# Shaping a nanobody's interface with flavin reductase

The target is flavin reductase from Micromonospora.

Target sequence: MPRPHPGSTHVYSRPAWRCRTCGAPWPCQPAKLRLLGEYKKDRLALSMYLGTLLDVAVSEVPADSGENLLERFVSWARPPRRPRY

Starting nanobody, numbered sequentially rather than by an antibody scheme: QVQLVESGGGLVQAGGSLRLSCAASGFTSSIAVMAWFRRAPGKEREFVAAILRALGYTFYTDSVKGRFTISRDHAKNTVSLQMNSLRPEDTAVYYCAALTLDPDTDEVFTYWGQGTRVTVSA

Backbone model:
């Protein structure tokens, strides 16, 4: 399984799940772009990696935030569905 | 730290069904994702299906959608792959995989089973 390189920027922090570089909720837009580039030929591997992070995050991100953690952590990385007309 | 043992492989005619099972032992509470991969002779290992522990979310490679179903029994630490409408091109050794995250290093560790052979005859 591919994984991010240890020296990457825009890496998450715990337990806050904020970007260590820009302070935004992780994944920030730069982290998403980096990850899409790193996994451009293996988006299913990216989804599996993000799923391991989600497993930890569900116990650390406050449940009362109203936030959809599946969408935040994983769904943005799925390959696009075929367009509908 | 995690051991995986697959079972359920065998010989089946095209159009038939098989159910693969994978039993996990060891540090099973650390397993965030369970998945199936397969390797056909002379080809690279390819992803088949995965199930996330968080929210039970599943996803599949396109060639098996609608035919294969992954499911997980957390109480028994098993994952299953129900394979229906099998085709000769599904012939492969099927490997179970478990992904864990080391919180100290942010490393994802992948543990592999030894594989179970599935042969689909015409």
């Amino acid at each position: 399984m591919p994984r991010p390189h240890p020296g990457s920027t825009h890496v998450y922090s715990r337990p806050a799940w904020r970007c260590r570089t820009c302070g935004a909720p992780w994944p920030c837009q730069p982290a998403k772009l980096r990850l899409l580039g790193e996994y451009k030929k293996d988006r299913l591997a990216l989804s599996m990696y993000l799923g391991t992070l989600l497993d930890v995050a569900v116990s650390e991100v406050p449940a009362d935030s109203g936030e959809n953690l599946l969408e935040r952590f994983v769904s943005w990385a799925r390959p696009p569905r075929r367009p509908r007309y | 730290q995690v051991q995986l043992v697959e079972s359920g492989g065998g010989l089946v005619q095209a159009g038939g069904s098989l159910r693969l099972s994978c039993a996990a032992s060891g540090f099973t509470s650390s397993i965030a994702v369970m998945a199936w991969f397969r390797r056909a002779p002379g080809k690279e290992r390819e992803f088949v299906a995965a199930i996330l522990r968080a929210l039970g979310y599943t996803f599949y490679t396109d060639s098996v959608k609608g035919r294969f179903t992954i499911s997980r029994d957390h109480a028994k630490n098993t994952v299953s792959l129900q394979m229906n409408s099998l085709r000769p091109e599904d012939t492969a050794v099927y490997y179970c995989a478990a992904l864990t995250l080391d919180p100290d290093t942010d490393e994802v560790f992948t543990y592999w089973g030894q594989g179970t052979r599935v042969t689909v005859s015409a």

Every structure and binding outcome here is a computed prediction, with no laboratory measurement behind it.

## CDR1 and CDR2 around target Asp55

With A54Y, the predicted affinity of the binder for the target falls sharply. Binder Ala54, in CDR2, rests its methyl group against target Leu54 and Val58. Once it becomes tyrosine, the binder can no longer be placed on the target with confidence. Aromatic rings often suit hydrophobic neighbours, so the likely problem is size: the loop seems to lie too close to the target helix to admit a ring. The starting design remains the baseline.

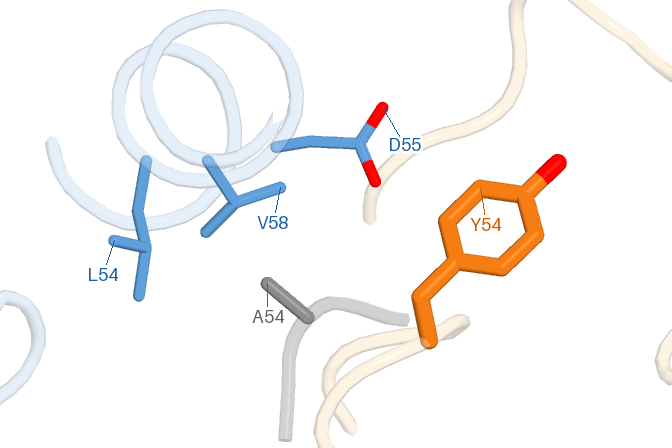
A54Y overlaid on the baseline pose near target Leu54, Asp55 and Val58, with the old side chain in gray, the new one in orange and target residues in blue. Each close-up shows one of several predicted models, with close polar atoms joined by dashes; the discussion ignores those that don't recur across predictions.

The computed verdict on A32Y+A54R is greatly reduced binding. In the baseline, Ala32 of CDR1 lies against target Thr52 and Asp55, while binder Ala54 meets target Leu54 and Val58. Enlarging both leaves no reliable model of the complex. Crowding is plausible at either site, but this step cannot divide the blame, and neither mutation is kept.

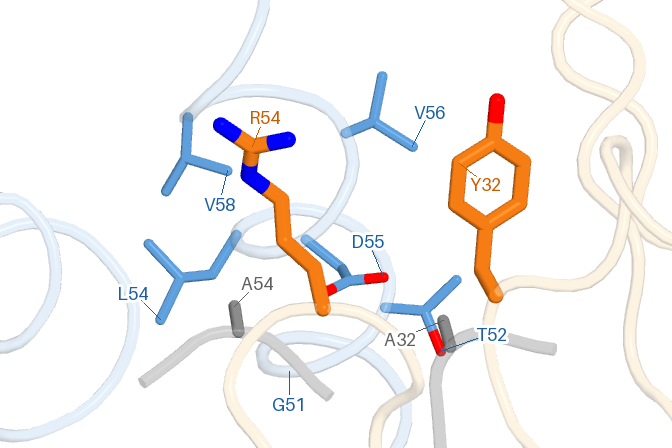
A32Y+A54R beside the target stretch that includes Thr52, Leu54, Asp55 and Val58.

## The base of CDR3

If L99V is engineered into this binder, the target is predicted to find it a tighter partner. Binder Leu99 touches target Met48 and Thr52. Valine keeps the Thr52 contact and meets target Met1 in place of Met48, while binder Val33 switches from target Thr52 to Met48. A shorter hydrophobic side chain may let CDR1 and CDR3 settle more comfortably against the helix. L99V joins the baseline.

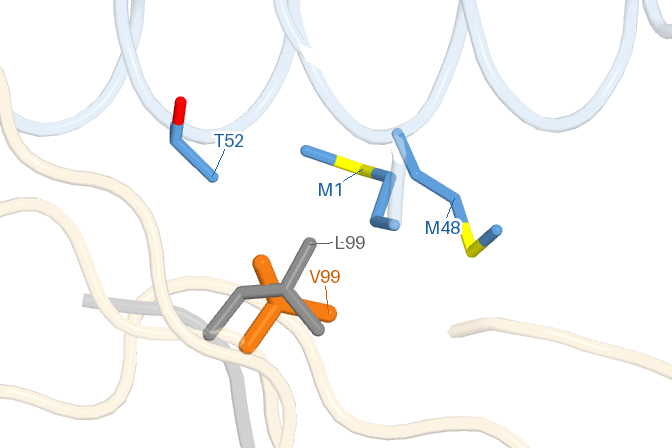
L99V with target Met1, Met48 and Thr52.

With V99G, the modelled affinity stays about where it was. Glycine gives up valine's contacts with target Met1 and Thr52, and the binder repositions. Its Ala32 leaves target Thr52 and Asp55, and its Val33 moves back from Met48 to Thr52. Meanwhile, target Asp55 gains a contact with binder Leu52 and a hydrogen bond to the backbone of binder Ala54. These gains may offset the losses, which shows how similar outcomes can conceal different interfaces. The baseline keeps Val99.

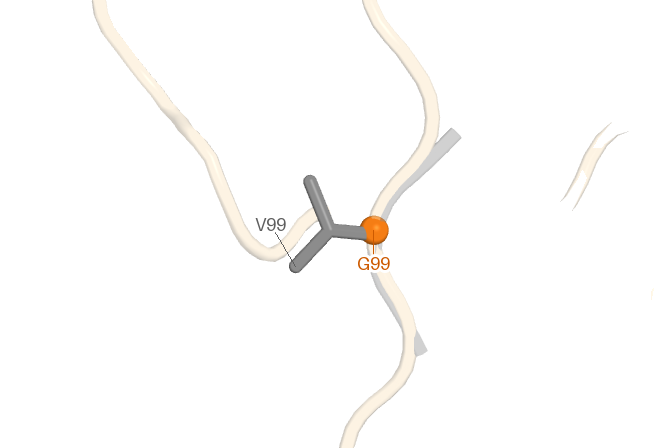
V99G with the baseline binder overlaid on the new pose and no target residue near enough to draw.

## Along CDR2

The verdict on Y57I is reduced binding in the prediction. Binder Tyr57 leans on target Leu70 and forms a hydrogen bond with target Arg78. Isoleucine preserves only the Leu70 contact. The missing bond may matter, though so may shape, since isoleucine branches right next to the backbone and fills space differently from tyrosine. Tyr57 stays.

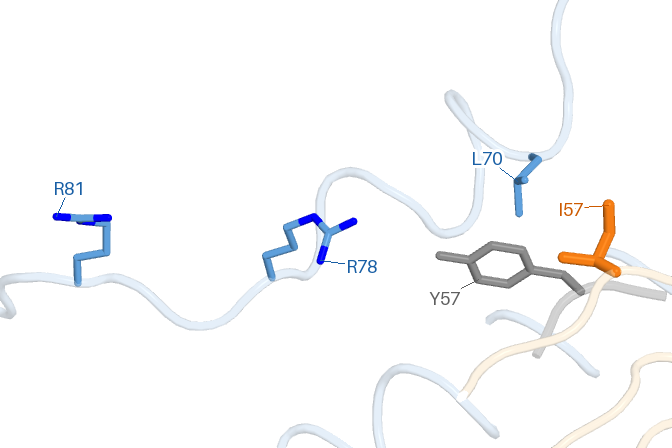
Y57I with target Leu70, Arg78 and Arg81.

If L52I is introduced, the target is expected to find the binder a looser partner. Both isomers sit against target Gly51, where the absence of a side chain exposes the helix backbone. The variant even adds packing and a backbone hydrogen bond between binder Ala54 and target Asp55, so the contacts do not explain the decline. The baseline retains Leu52.

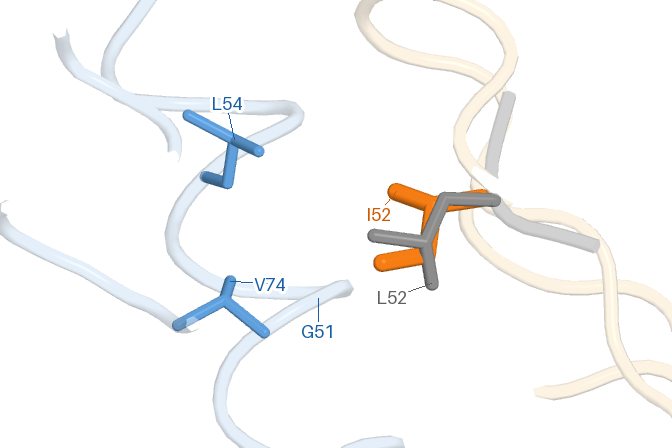
L52I with target Gly51, Leu54 and Val74.

With A50R+E107R, predicted affinity drops steeply. Ala50 of CDR2 has no consistent partner in the baseline, and Glu107 of CDR3 only grazes target Arg3. The new Arg50 reaches target Met48, while Arg107 finds nothing to hold. The binder shifts, bringing its Phe37 onto target Leu44 but pulling its Leu55 off target Leu70 and its Phe59 off target Ser47. A long, charged side chain may disrupt the hydrophobic area around Met48, and reversing a charge near Arg3 may add repulsion. The two effects cannot be separated, and both mutations are dropped.

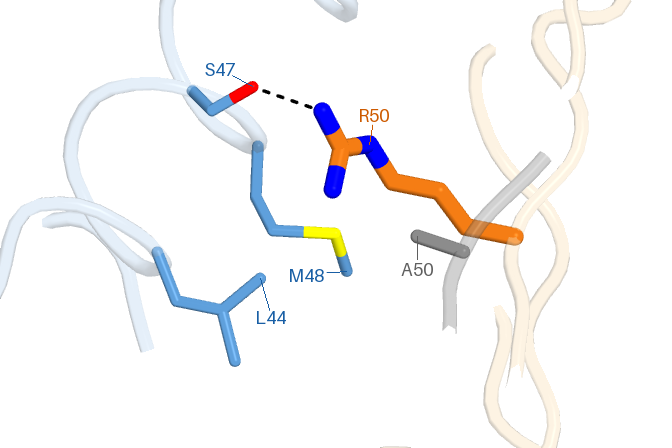
A50R with target Leu44, Ser47 and Met48.

## CDR1 against target Thr52

The computed verdict on A32Y alone is greatly reduced binding. Binder Ala32 fits against target Thr52 and Asp55, whereas the tyrosine variant has no dependable bound arrangement. This step isolates one half of the earlier A32Y+A54R pair and shows that, on the present baseline, A32Y is damaging by itself. The space probably has no room for a ring, and alanine stays.

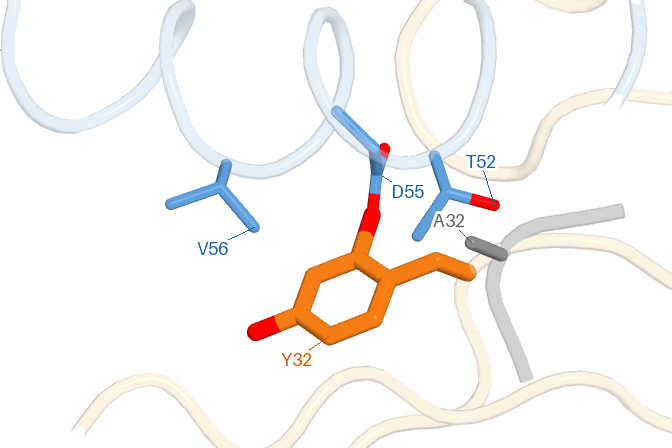
A32Y with target Thr52, Asp55 and Val56.

Engineering V33I into the binder makes it a tighter predicted partner. Binder Val33 touches target Met48 and Gly51, and isoleucine holds both while extending to Thr52. In CDR3, Asp106 gains packing and a hydrogen bond with target Tyr49, although the backbone of Pro103 loses its hydrogen bond to target Arg14. The extra methylene appears to fill a small gap while preserving valine's branched, hydrophobic character. V33I joins L99V in the baseline.

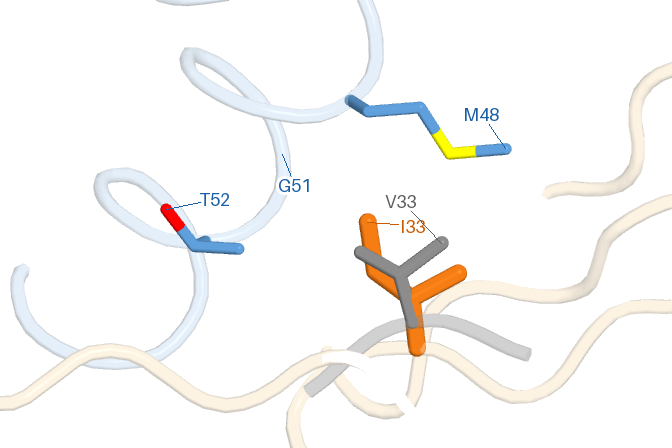
V33I with target Met48, Gly51 and Thr52.

## The flanks near target Leu70 and Tyr12

With Y57F, the computed affinity is essentially unchanged. In this baseline, Tyr57 of CDR2 rests on target Leu70 without its earlier hydrogen bond to Arg78. Phenylalanine makes the same contact and lacks only the hydroxyl, which suggests that this group now contributes little. With nothing gained, the baseline keeps tyrosine.

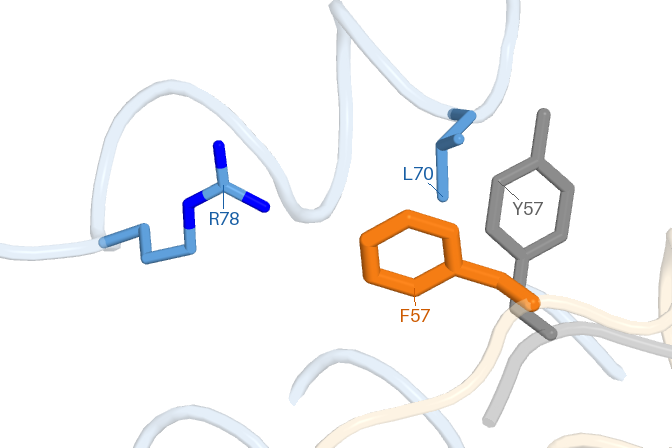
Y57F with target Leu70 and Arg78.

The modelled verdict on D106I is reduced binding. Asp106 of CDR3 lies against target Tyr12 and Tyr49 and forms hydrogen bonds with both. Isoleucine loses those bonds, instead touching target Tyr12 and Leu53 and making a backbone hydrogen bond with target Arg3.

The binder also moves. Its Leu101 reaches target Val56, and the backbones of its Pro103 and Asp104 bond to target Arg14. In CDR1, however, Ala32 loses target Thr52, and Ile33 loses both Gly51 and Thr52. A carboxylate is a good acceptor for tyrosine hydroxyls, and those directional bonds may help keep the whole binder aligned. Asp106 is retained.

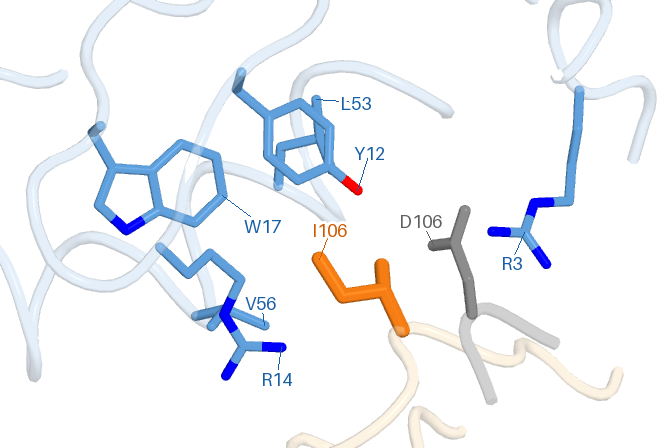
D106I with the baseline binder overlaid on the new pose, among target residues including Arg3, Tyr12, Arg14 and Leu53.

If V99T+D104W is built in, the target is predicted to find the binder a much looser partner. In the baseline CDR3, Val99 just brushes target Thr52, and Asp104 forms a salt bridge with target Arg14. The variant cannot be positioned reliably. Tryptophan removes the negative charge and adds bulk, while threonine puts a hydroxyl in place of a methyl. Because position 99 tolerated glycine earlier, D104W is the stronger suspect, but neither mutation is tested alone. The baseline is unchanged.

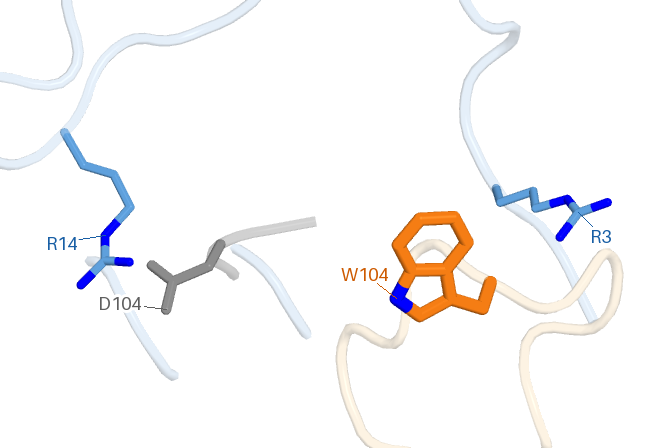
D104W overlaid on the baseline pose, with target Arg3 and Arg14.

## Across the helical face

With A54V+Y57W, the expected affinity falls a long way. Binder Ala54 now nestles among target Leu54, Asp55 and Val58, and binder Tyr57 meets target Leu70. Enlarging both CDR2 residues leaves the binding geometry uncertain. The result agrees with the tight space inferred from A54Y, but it does not prove that valine is too big, since tryptophan could also be responsible. Neither is carried forward.

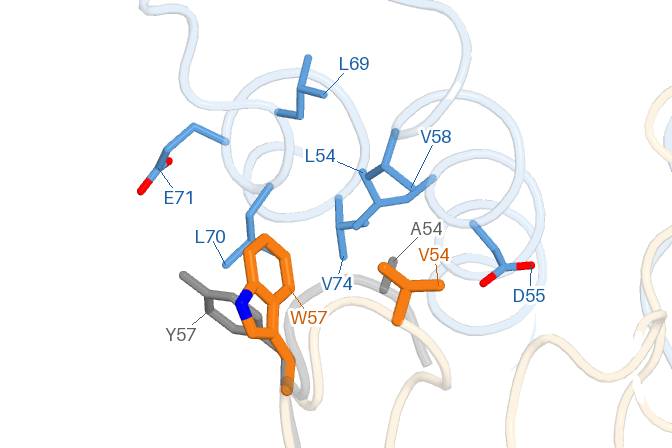
A54V+Y57W overlaid on the baseline pose, with target residues including Leu54, Asp55, Val58 and Leu70.

The predicted verdict on I33K+Y57F is much weaker binding. Binder Ile33 covers target Met48, Gly51 and Thr52, whereas lysine offers only a hydrogen bond to Thr52. Binder Phe57 keeps the contact with target Leu70. As the binder shifts, its Ala32 leaves target Thr52 and Asp55, and its Arg53 loses a salt bridge to Asp55. That aspartate instead meets binder Leu52 and bonds to the backbones of binder Ala54 and Leu55.

Y57F alone is neutral on this same baseline, so the evidence points to I33K. Burying a charge is costly, and a hydrogen bond probably cannot repay both that cost and the lost packing. The pair is set aside.

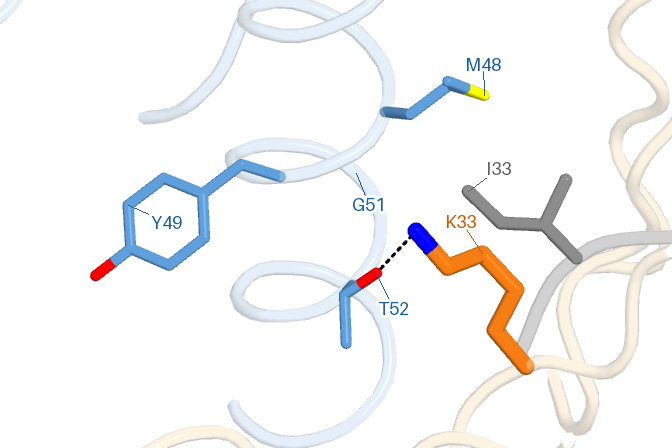
I33K with target Met48, Tyr49, Gly51 and Thr52.

## CDR2 and CDR3 around target Asp55, Arg14 and Leu70

Given R53M+D106K, the binder is modelled as a far looser partner. Arg53 of CDR2 lies against target Asp55 and pairs with its charge, but methionine makes no lasting contact. In CDR3, Lys106 still touches target Tyr12, yet loses aspartate's hydrogen bond to it and all contact with target Tyr49. The binder changes position, with its Phe47 leaving target Met48 and its Ala54 leaving target Leu54 and Val58. Removing polar anchors from both loops plausibly unsettles the hydrophobic packing too, although each mutation's share is unknown. Arg53 and Asp106 stay.

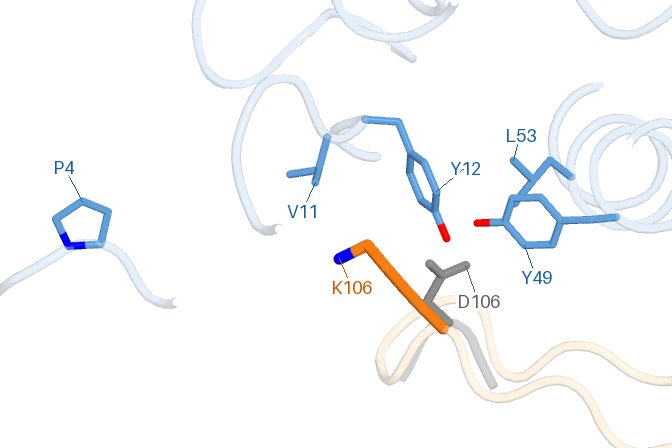
D106K with target residues including Tyr12, Tyr49 and Leu53.

With P103L+F109Y, the predicted affinity of the binder for the target rises. Both mutations lie in CDR3. Leu103 touches target Arg14 and Val56, just as proline does, and neither aromatic residue at binder position 109 engages the target consistently. The new contact appears elsewhere, between binder Leu101 and target Tyr49. Replacing proline frees the backbone, and the added hydroxyl might alter how the loop is supported, so either could help CDR3 settle. Neither can be credited alone, and both enter the baseline.

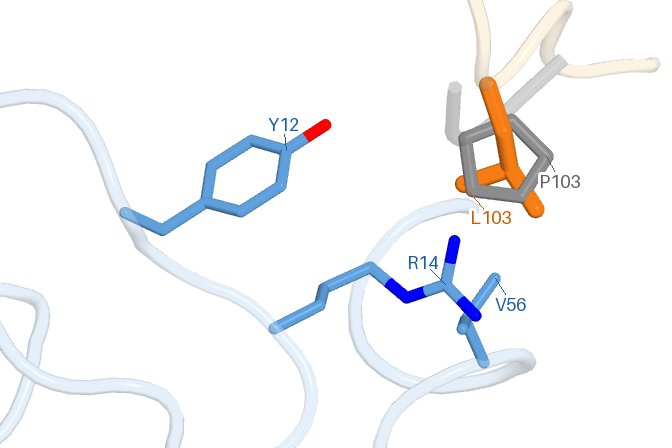
P103L with target Tyr12, Arg14 and Val56.

The computed verdict on A32Y+R53N is severely reduced binding. In the baseline, binder Ala32 sits against target Thr52 and Asp55, and binder Arg53 makes its salt bridge with Asp55. The variant yields no trustworthy placement. Asparagine is too short and neutral to reproduce that bridge, but A32Y alone has already caused a similar collapse, so this step says little about position 53. Both mutations are discarded.

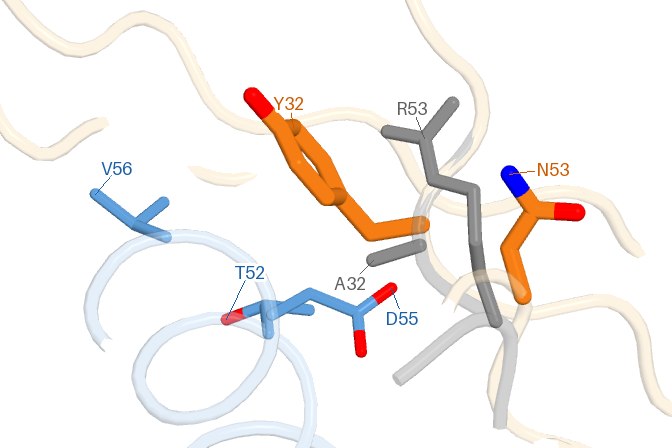
A32Y+R53N with target Thr52, Asp55 and Val56.

If Y57K is engineered in, the target is expected to find the binder much the same partner. Lysine touches target Leu70 as tyrosine does, presumably through its hydrocarbon stem, with the charged tip free to face water. Binder Ile33 loses target Thr52 and binder Phe59 loses target Val74, with little net effect. Compare I33K: the cost of a lysine seems to depend on how enclosed its position is. The baseline keeps Tyr57.

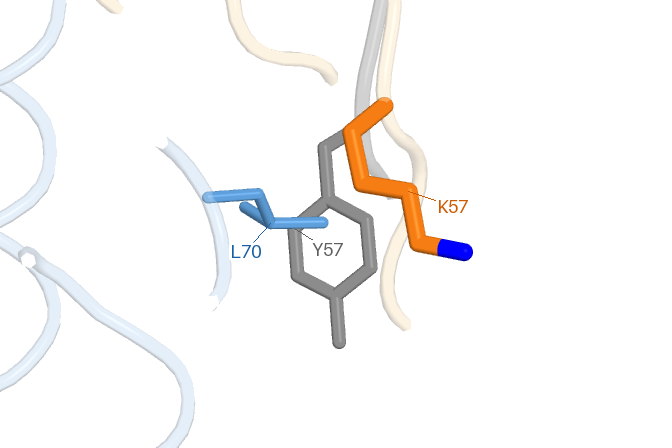
Y57K with target Leu70.

## The whole interface

The best design carries V33I+L99V+P103L+F109Y. It is predicted to bind far better than the starting nanobody, and its interface is modelled with confidence.

Final sequence: QVQLVESGGGLVQAGGSLRLSCAASGFTSSIAIMAWFRRAPGKEREFVAAILRALGYTFYTDSVKGRFTISRDHAKNTVSLQMNSLRPEDTAVYYCAAVTLDLDTDEVYTYWGQGTRVTVSA

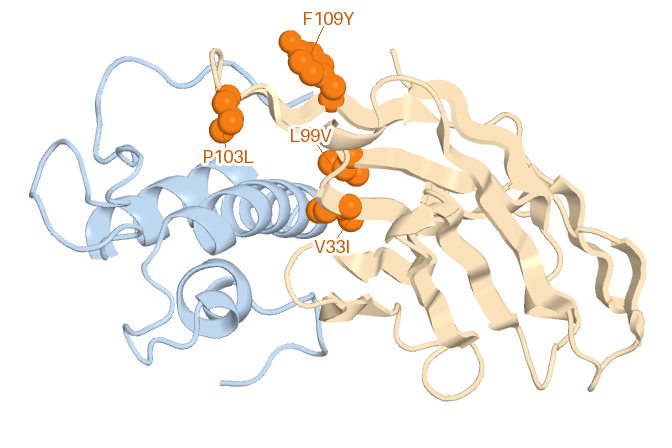
The final complex, with the target in pale blue, the binder in pale orange and the side chains of V33I+L99V+P103L+F109Y as orange spheres.

The predictions favor a closely fitted hydrophobic surface against the target's helical stretch from Leu44 to Val58. At binder position 33, isoleucine spans target Met48, Gly51 and Thr52 and outperforms valine. Leucine is preferred to isoleucine at position 52, and valine to leucine at position 99, where even glycine is tolerated. Binder Ala32 and Ala54 appear best left small. Framework Phe37 and Phe47 cover the patch formed by target Leu44 and Met48, though no step tests them.

Around this core, the models favor complementary polar side chains: binder Arg53 opposite target Asp55, and binder Asp106 between target Tyr12 and Tyr49. The case for Asp106 is firmer, because Arg53 is only ever changed alongside another residue. In CDR3, Leu103 and Tyr109 are favored as a pair, with binder Leu101 and Val108 resting on target Tyr49. Binder position 57 is more permissive, accepting tyrosine, phenylalanine or lysine against target Leu70, although isoleucine fares worse.

The predictions argue against bulky rings at binder positions 32 and 54, a charge at position 33, and trading the hydrogen bonds of Asp106 for hydrophobic contact. What they reward is modest adjustment of side-chain shape with the polar anchors left in place.